The binder, a 70-residue helical miniprotein, covered a surface of helices and loops on a DUF6966 domain-containing protein from Microbacterium hydrothermale. All structures and binding effects described here came from computation, not measurement.

Target sequence: MVTRPDEAARNRGAFVTVARSLAQFLRDHDEKRWSGSIATLAERAEAAGDGDDIRQVASQTLRLFGGMGSLNDVMLPVDGSYPREVNARLDALTSELYTAAHALIPSR

Starting binder: GMTLKEIKKTKEYKKLVKNYKEVTKSYSKYFEENPDKGSEDGEYTDEVMYYINETSIAMSKIKKYIILNQ

Predicted complex (target, then binder):
Amino acid sequence: MVTRPDEAARNRGAFVTVARSLAQFLRDHDEKRWSGSIATLAERAEAAGDGDDIRQVASQTLRLFGGMGSLNDVMLPVDGSYPREVNARLDALTSELYTAAHALIPSR
Amino acid sequence: GMTLKEIKKTKEYKKLVKNYKEVTKSYSKYFEENPDKGSEDGEYTDEVMYYINETSIAMSKIKKYIILNQ
Repeated sequence: MVTRPDEAARNRGAFVTVARSLAQFLRDHDEKRWSGSIATLAERAEAAGDGDDIRQVASQTLRLFGGMGSLNDVMLPVDGSYPREVNARLDALTSELYTAAHALIPSR
Repeated sequence: GMTLKEIKKTKEYKKLVKNYKEVTKSYSKYFEENPDKGSEDGEYTDEVMYYINETSIAMSKIKKYIILNQ
């Protein structure tokens, strides 16, 4: 038994919560394309049934972290520099998203 | 601290970018040779995770260097 139904629902809720937080943070810092992409993943996760639908959302989310032009390539400028506090918060939110997405993919 | 322009001229920055380009090239080659692995419906295997993580780590080093030296 990999994941109980109650735990699966909580994991989906946690994913939706962090994805929406990250999307709002990105929007507040004028990363509208990434904000829209993450918000769409949150909507898909919220609407997903159990099984393949949620795993596809999780897989798609994790794939955003790889390659050139990835989510991890994002740095948020303020007045010509990259403030430590703002970008540390970005890193924390993206790390939380990564972890939440991973929790939606059953381990074997 | 340095300006972003000055940071990008340093040997360390160029070394980090060279590494990023190398791991990104390996990432691109893997998914060119395995297009099913890159699709939304593709299984998230340990190999896929490896390539995603390597490019993510390489970029994180560049971002950290920029933030620490500006």

Binder helix 2 lay against the target's G66–M68 loop, and the following binder loop passed target R63. Helix 3 ran from target Y98 and H102, past N72, to M75 and Y82. Each design was compared with the parent sequence, the best obtained up to that point.

## Design 1

In L4→N/S39→F/L68→I, the original L4 rested on target Y82, while S39 and L68 grazed target R63 and R84, respectively. Given these mutations, the binder was predicted to bind far worse. No reliable pose emerged, so contacts could not explain the result, and the starting sequence was kept.

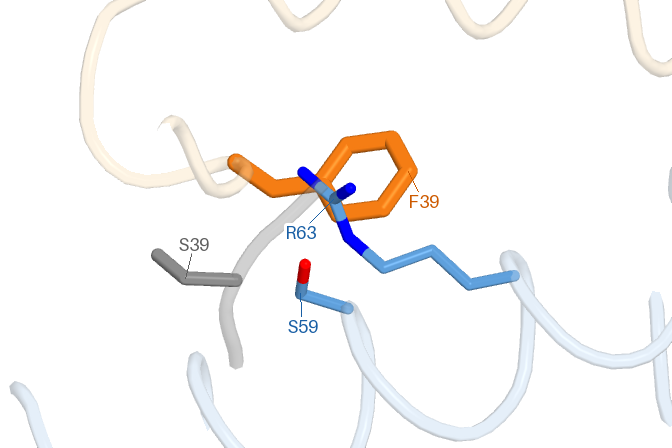
S39→F near target S59 and R63, overlaid on the earlier pose, with the old side chain gray, the new one orange and target residues blue. Dashes in these pictures mark polar contacts in a single prediction; the text goes by what most predictions agree on, which may be fewer bonds.

## Design 2

Before K37→Q/M49→D/S56→M/L68→D, the K37 backbone hydrogen-bonded to target R63, M49 lay against target H102, S56 hydrogen-bonded to target N72, and L68 skimmed target R84. Predicted binding improved, and this became the parent sequence.

Q37 kept the backbone bond, D49 hydrogen-bonded to target Y98 and H102, M56 nestled against target F65, N72 and Y98, and D68 formed a salt bridge with target R84. Pairing carboxylates with donors and extending nonpolar contact plausibly helped, although no mutation could be credited alone.

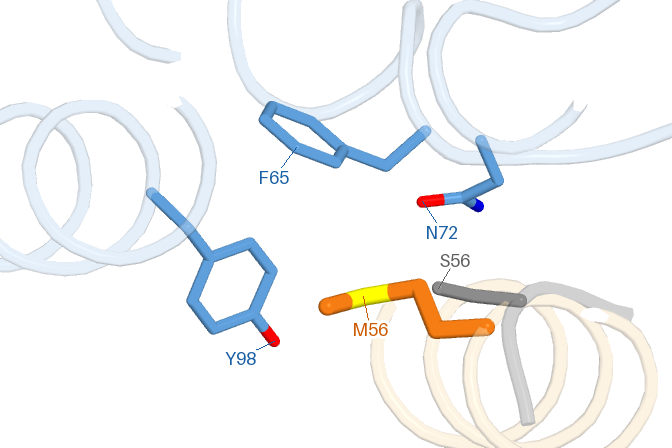
S56→M beside target F65, N72 and Y98.

## Design 3

I66→V shortened a helix 3 side chain touching target M75 and Y82. With valine present, the binder's modelled hold was about the same. V66 reached both partners, suggesting that the extra carbon contributed little. The parent sequence was retained.

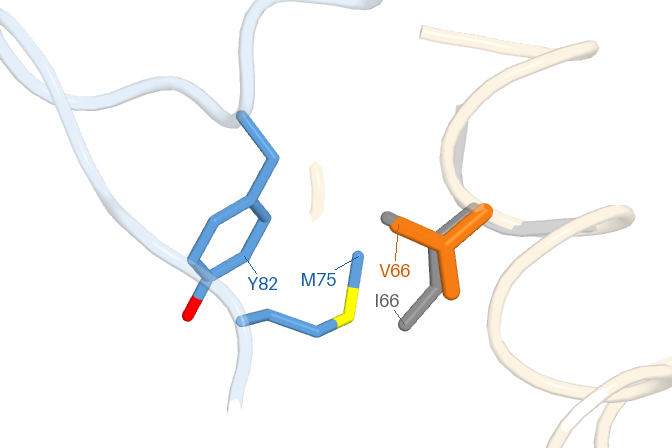
I66→V beside target M75 and Y82.

## Design 4

Y44→Q replaced a loop aromatic lying against target L62 and I105. This variant was predicted to bind worse and was dropped. Q44 reached only L62, and binder G42 and I52 lost contact with target R63. A flexible amide probably covered this nonpolar patch, and supported the loop, less well than the ring.

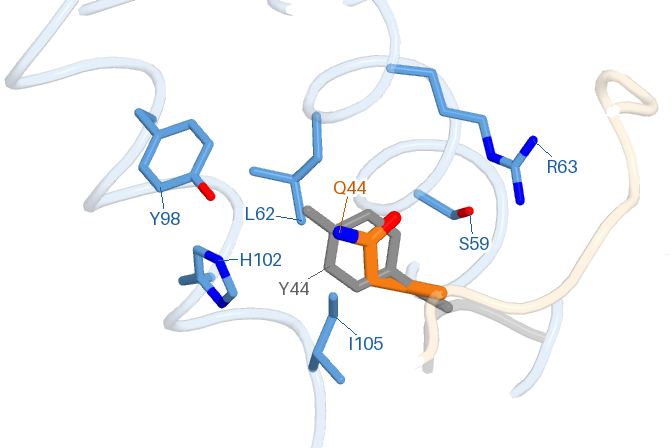
Y44→Q among target L62, R63, H102 and I105.

## Design 5

E43→D/Y44→H/T55→F/I66→Q altered the E43 site, whose backbone bonded to target R63, along with Y44 on target L62 and I105, T55 on target G66 and G67, and I66 on target M75 and Y82. Owing to these mutations, the modelled complex weakened, and they were discarded.

H44 and F55 kept their partners, but D43 and Q66 made only marginal contact, and binder G42 lost its bond to target R63. A looser loop and a polar residue facing nonpolar ones may both have contributed.

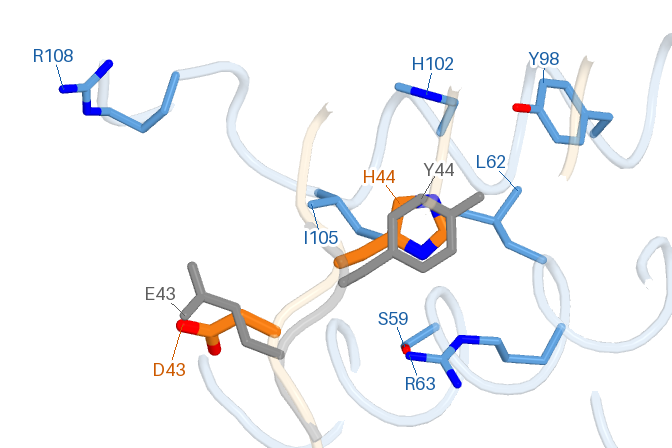
Y44→H/E43→D near target L62, R63, I105 and R108.

## Design 6

T24→D changed a helix 2 residue that touched target G67 and M68. For predicted binding, the mutation was beneficial, and it entered the parent sequence.

D24 hydrogen-bonded to the target M68 backbone, while binder Y27 and T55 gained bonds to the backbone of target G66 and G67, respectively. Glycine-rich loops leave their peptide groups accessible, and carboxylates readily accept bonds from backbone NH groups. This network apparently outweighed the lost salt bridge between binder K63 and target D91.

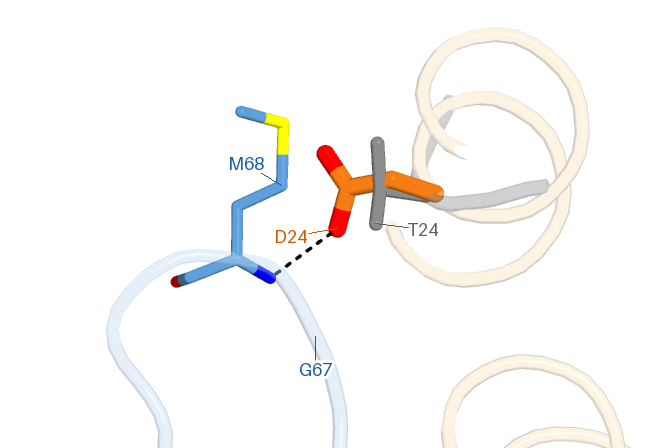
T24→D beside target G67 and M68.

## Design 7

Before D49→L/T55→H/M59→H, D49 hydrogen-bonded to target Y98 and H102, T55 bonded to the backbone of target F65 and G67, and M59 lay across target N72 and D73. A binder given these mutations was expected to bind worse, so none was kept.

L49 merely touched target H102, and H55 lost the bond to target F65. H59 gained a bond to the target N72 backbone, but binder Y20 and Y27 lost theirs to the target's glycines. The net loss of polar pairing was a likely cause.

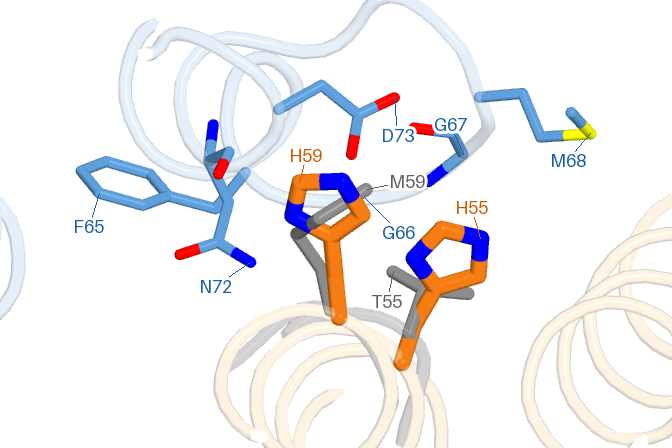
T55→H/M59→H along target F65–M68, N72 and D73.

## Design 8

Y27→T/D41→H/Y44→Q/D68→I removed Y27 from target G66 and G67, the D41 hydrogen bond to target Q56, Y44 from target S59, L62, R63 and I105, and the D68 salt bridge to target R84. Computed binding worsened sharply, and the parent sequence stood.

T27, H41 and I68 had no persistent partners, although Q44 touched target L62, H102 and I105. Several contacts with target R63 also vanished. Losing separate anchors probably compounded the cost already seen for Y44→Q.

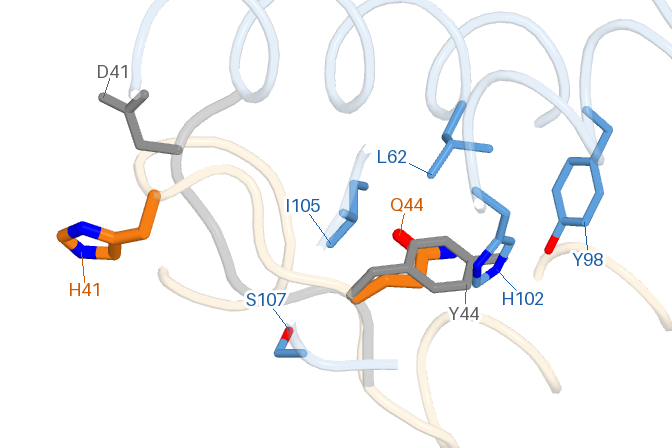
Y44→Q/D41→H near target L62, H102 and I105, with the old binder overlaid on the new pose.

## Design 9

In Y20→L/Q37→D/S39→D, the original Y20 touched target M68 and hydrogen-bonded to target D73 and the G67 backbone. Q37 bonded to target R63 through its backbone, and S39 brushed the same arginine. With these mutations present, the predicted hold loosened, and they were not adopted.

The aspartates behaved like their predecessors, whereas L20 retained only the contact with target M68. Leucine cannot replace tyrosine's hydrogen bonds, making position 20 the likeliest, though untested, source of the loss.

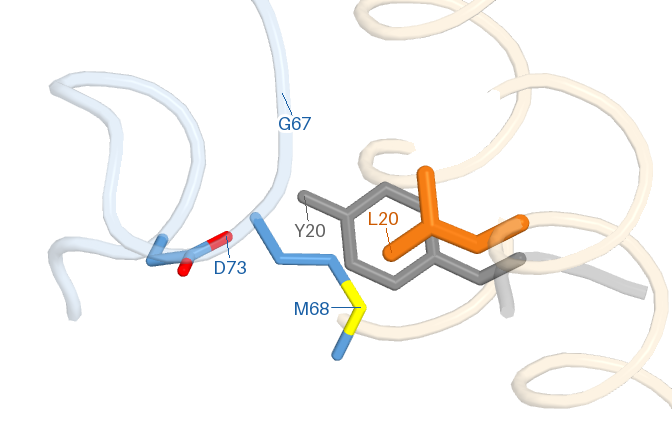
Y20→L beside target G67, M68 and D73.

## Design 10

Y27→L/S39→F/Y44→F/I67→V involved Y27 on the target's glycines, S39 at the edge of target R63, Y44 on the target patch around L62, and I67 against target M75, Y82 and R84. The variant was computed to bind worse and was set aside.

F39 now leaned on target R63, but L27, F44 and V67 touched only target G66, L62 and R84, respectively. Their reduced reach, together with lost binder loop bonds to target R63, probably outweighed that gain.

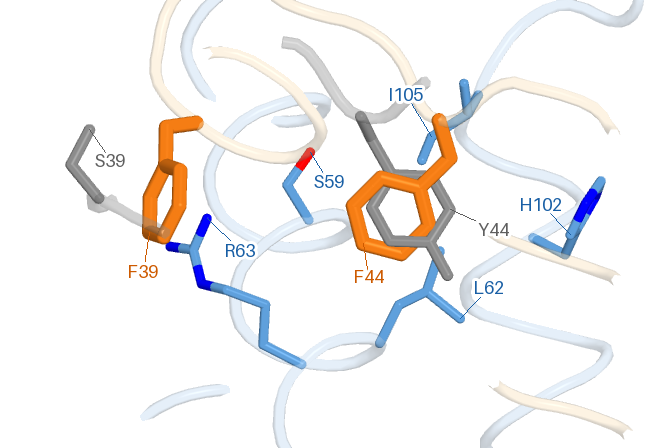
Y44→F/S39→F near target S59, L62, R63 and I105.

## Design 11

Before S39→D/E40→P/G42→D, S39 grazed target R63, E40 formed a salt bridge with target R44 and a hydrogen bond with target Q60, and the G42 backbone bonded to target R63. With these mutations, the modelled complex remained about as stable, and the parent sequence was unchanged.

Both aspartates stayed peripheral. P40 rested on target Q60 and made a backbone bond to target S59, while binder D46 paired with target R108. These gains may have offset the losses.

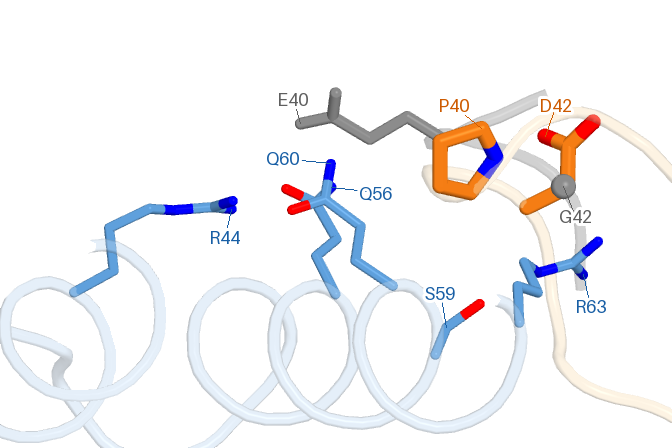
E40→P/G42→D near target R44, S59, Q60 and R63.

## Design 12

F31→L/Q37→I/G42→N changed three residues near target R63, which F31 brushed and the other two hydrogen-bonded through their backbones. The combination was detrimental to predicted binding and was rejected.

None of the new residues held a lasting target contact, and binder Y27 lost its bond to target G66. Since backbone bonds depend on loop shape, the substitutions may have acted by changing the conformation.

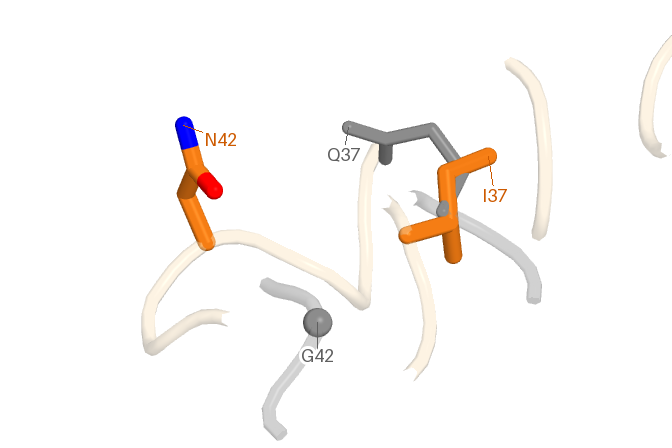
G42→N/Q37→I, with the old binder overlaid on the new pose and no target residue close enough to be drawn.

## Design 13

In Y27→F/D41→S/I52→G/M59→R, the original Y27 bonded to the target G66 backbone and D41 to target Q56. I52 sat against target R63, F65 and G66, and M59 against target N72 and D73. Given these changes, the binder was expected to bind much worse, and the parent sequence was kept.

The pose shifted. R59 formed a salt bridge with target D73, but F27 lacked the hydrogen bond, S41 disengaged, and G52 only skimmed target Y98. Glycine removes packing bulk and destabilizes helices, which could have helped unseat the binder.

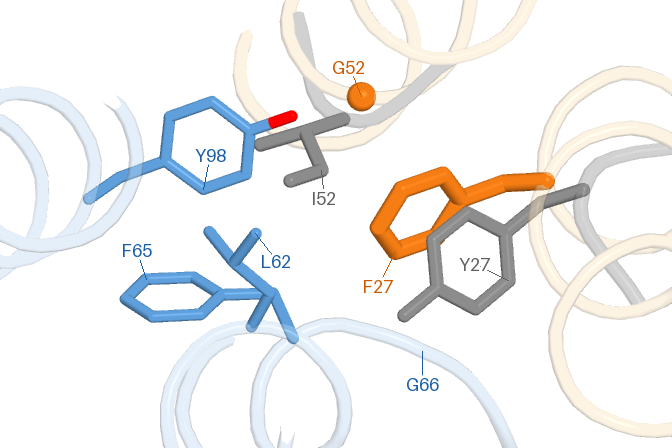
Y27→F/I52→G near target L62, F65, G66 and Y98, with the old binder overlaid on the new pose.

## Design 14

L4→I/E40→P/G42→S replaced L4 on target Y82, E40 at target R44 and Q60, and G42, whose backbone bonded to target R63. Modelled binding improved, and all three mutations were carried forward.

I4 still touched target Y82, P40 rested on target Q60, and S42 hydrogen-bonded to target R63. Adding proline and replacing glycine may have stiffened the loop. However, E40→P had brought no net gain alongside the aspartates of design 11, and the individual contributions remained unresolved.

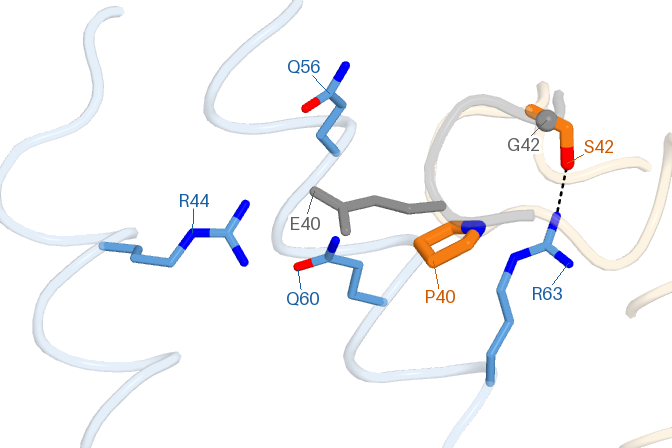
E40→P/G42→S near target R44, Q60 and R63.

## Design 15

Before Y27→L/M59→L/I67→V/Q70→R, Y27 engaged the target's glycines, M59 spanned target N72 and D73, and I67 touched target M75, Y82 and R84. Q70 lay against target Y82 and bonded to its backbone. With this set present, the predicted hold loosened greatly, and it was discarded.

R70 kept the hydrogen bond, but L27 reached only target G66, L59 only target N72, and V67 nothing consistently. As in design 10, shorter side chains at 27 and 67 seemed to leave the target poorly covered.

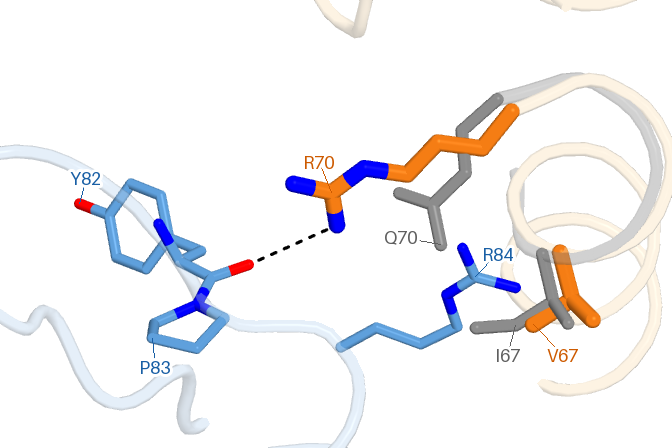
I67→V/Q70→R near target Y82, P83 and R84, with the old binder overlaid on the new pose.

## Design 16

Q70→D altered the terminal residue, which contacted target Y82 and hydrogen-bonded to its backbone. This variant was predicted to bind worse and was not retained. D70 preserved the bond but leaned on target S81, and binder I67 also lost contact with target Y82. The shorter, charged side chain probably covered that tyrosine less well.

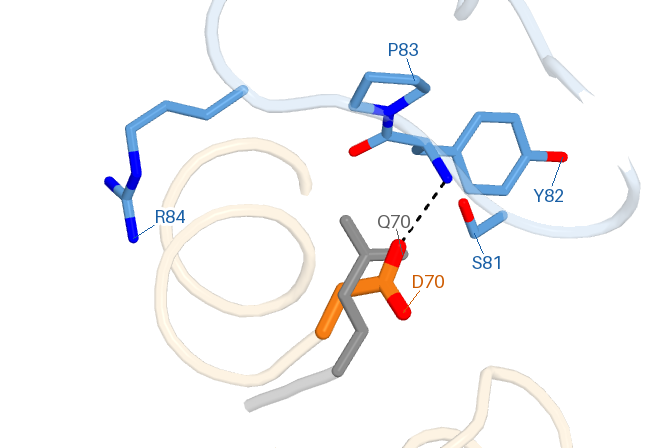
Q70→D beside target S81, Y82, P83 and R84.

## Design 17

D41→N removed the charge from a loop residue that by now only grazed target Q56. The modelled complex stayed about as stable, and the parent sequence stood. N41 was equally peripheral, suggesting that the charge mattered little.

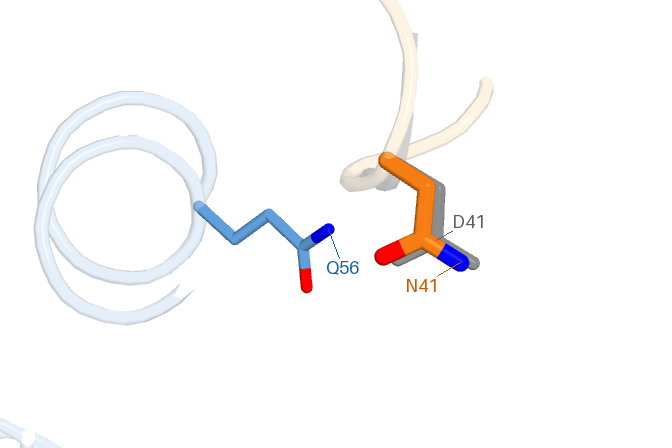
D41→N near target Q56.

## Design 18

V48→L enlarged a helix 3 residue at the fringe of target R63. For predicted binding, the mutation was roughly neutral and was not adopted. L48 settled against the arginine, but binder Y44 and I52 lost contact with it, and binder Y27 lost its bond to target G66. The added bulk appeared to trade contacts without a net gain.

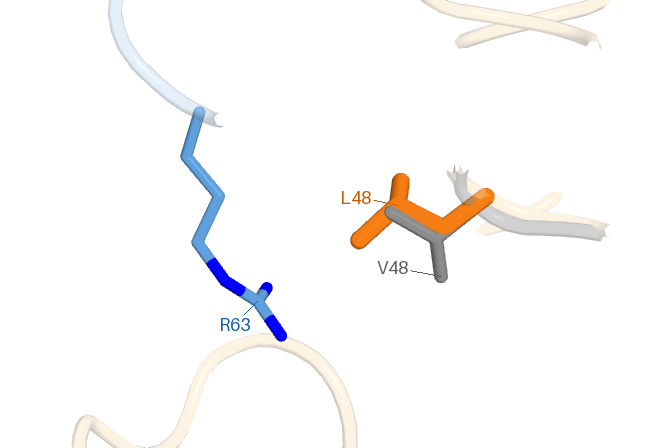
V48→L beside target R63.

## Design 19

D49→F/M56→D/I66→Y/D68→Y replaced D49, bonded to target Y98 and H102; M56, against target F65, N72 and Y98; I66, on target M75 and Y82; and D68, paired with target R84. A binder given these mutations was expected to bind far worse, and the parent sequence was retained.

F49 touched its partners without hydrogen bonds, D56 only bonded to target N72, and Y68 found no stable partner, although Y66 kept both contacts. The loss probably reflected undoing the chemistry introduced in design 2.

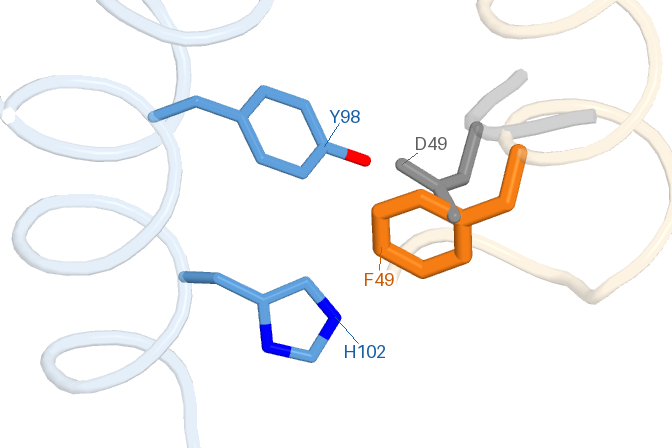
D49→F beside target Y98 and H102.

## Final design and target preferences

Design 14 was the best overall, carrying L4→I/T24→D/K37→Q/E40→P/G42→S/M49→D/S56→M/L68→D. It was predicted to bind far better than the starting binder, with a confidently modelled interface.

Final binder: GMTIKEIKKTKEYKKLVKNYKEVDKSYSKYFEENPDQGSPDSEYTDEVDYYINETMIAMSKIKKYIIDNQ

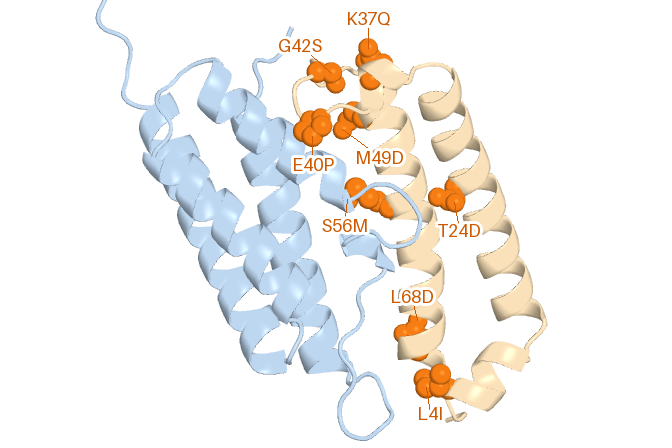
The final complex, with the target pale blue, the binder pale orange and side chains differing from the start as orange spheres.

The predictions favored hydrogen-bonding side chains along the target's F65–M68 backbone, supplied by binder Y20, D24, Y27 and T55. They also favored tyrosine at binder position 44 over target L62 and I105, and glutamine over aspartate at 70, against target Y82. Single mutations supported the choices at 24, 44 and 70; the other preferences rested on combinations.

Along helix 3, the predictions favored acidic residues at 49 and 68, facing target Y98/H102 and R84. Between them, nonpolar I52, M56, M59 and I67 covered the target from F65 to Y82, with valine tolerated at 66. The binder loop fared best with P40 and S42, holding target R63 largely through backbone bonds.

Changes to avoid, by these predictions, included replacing the interface tyrosines, shrinking positions 52 or 67, removing the carboxylates at 49 or 68, and pulling the binder loop away from target R63. Neutralizing position 41 or enlarging position 48 offered no computed benefit.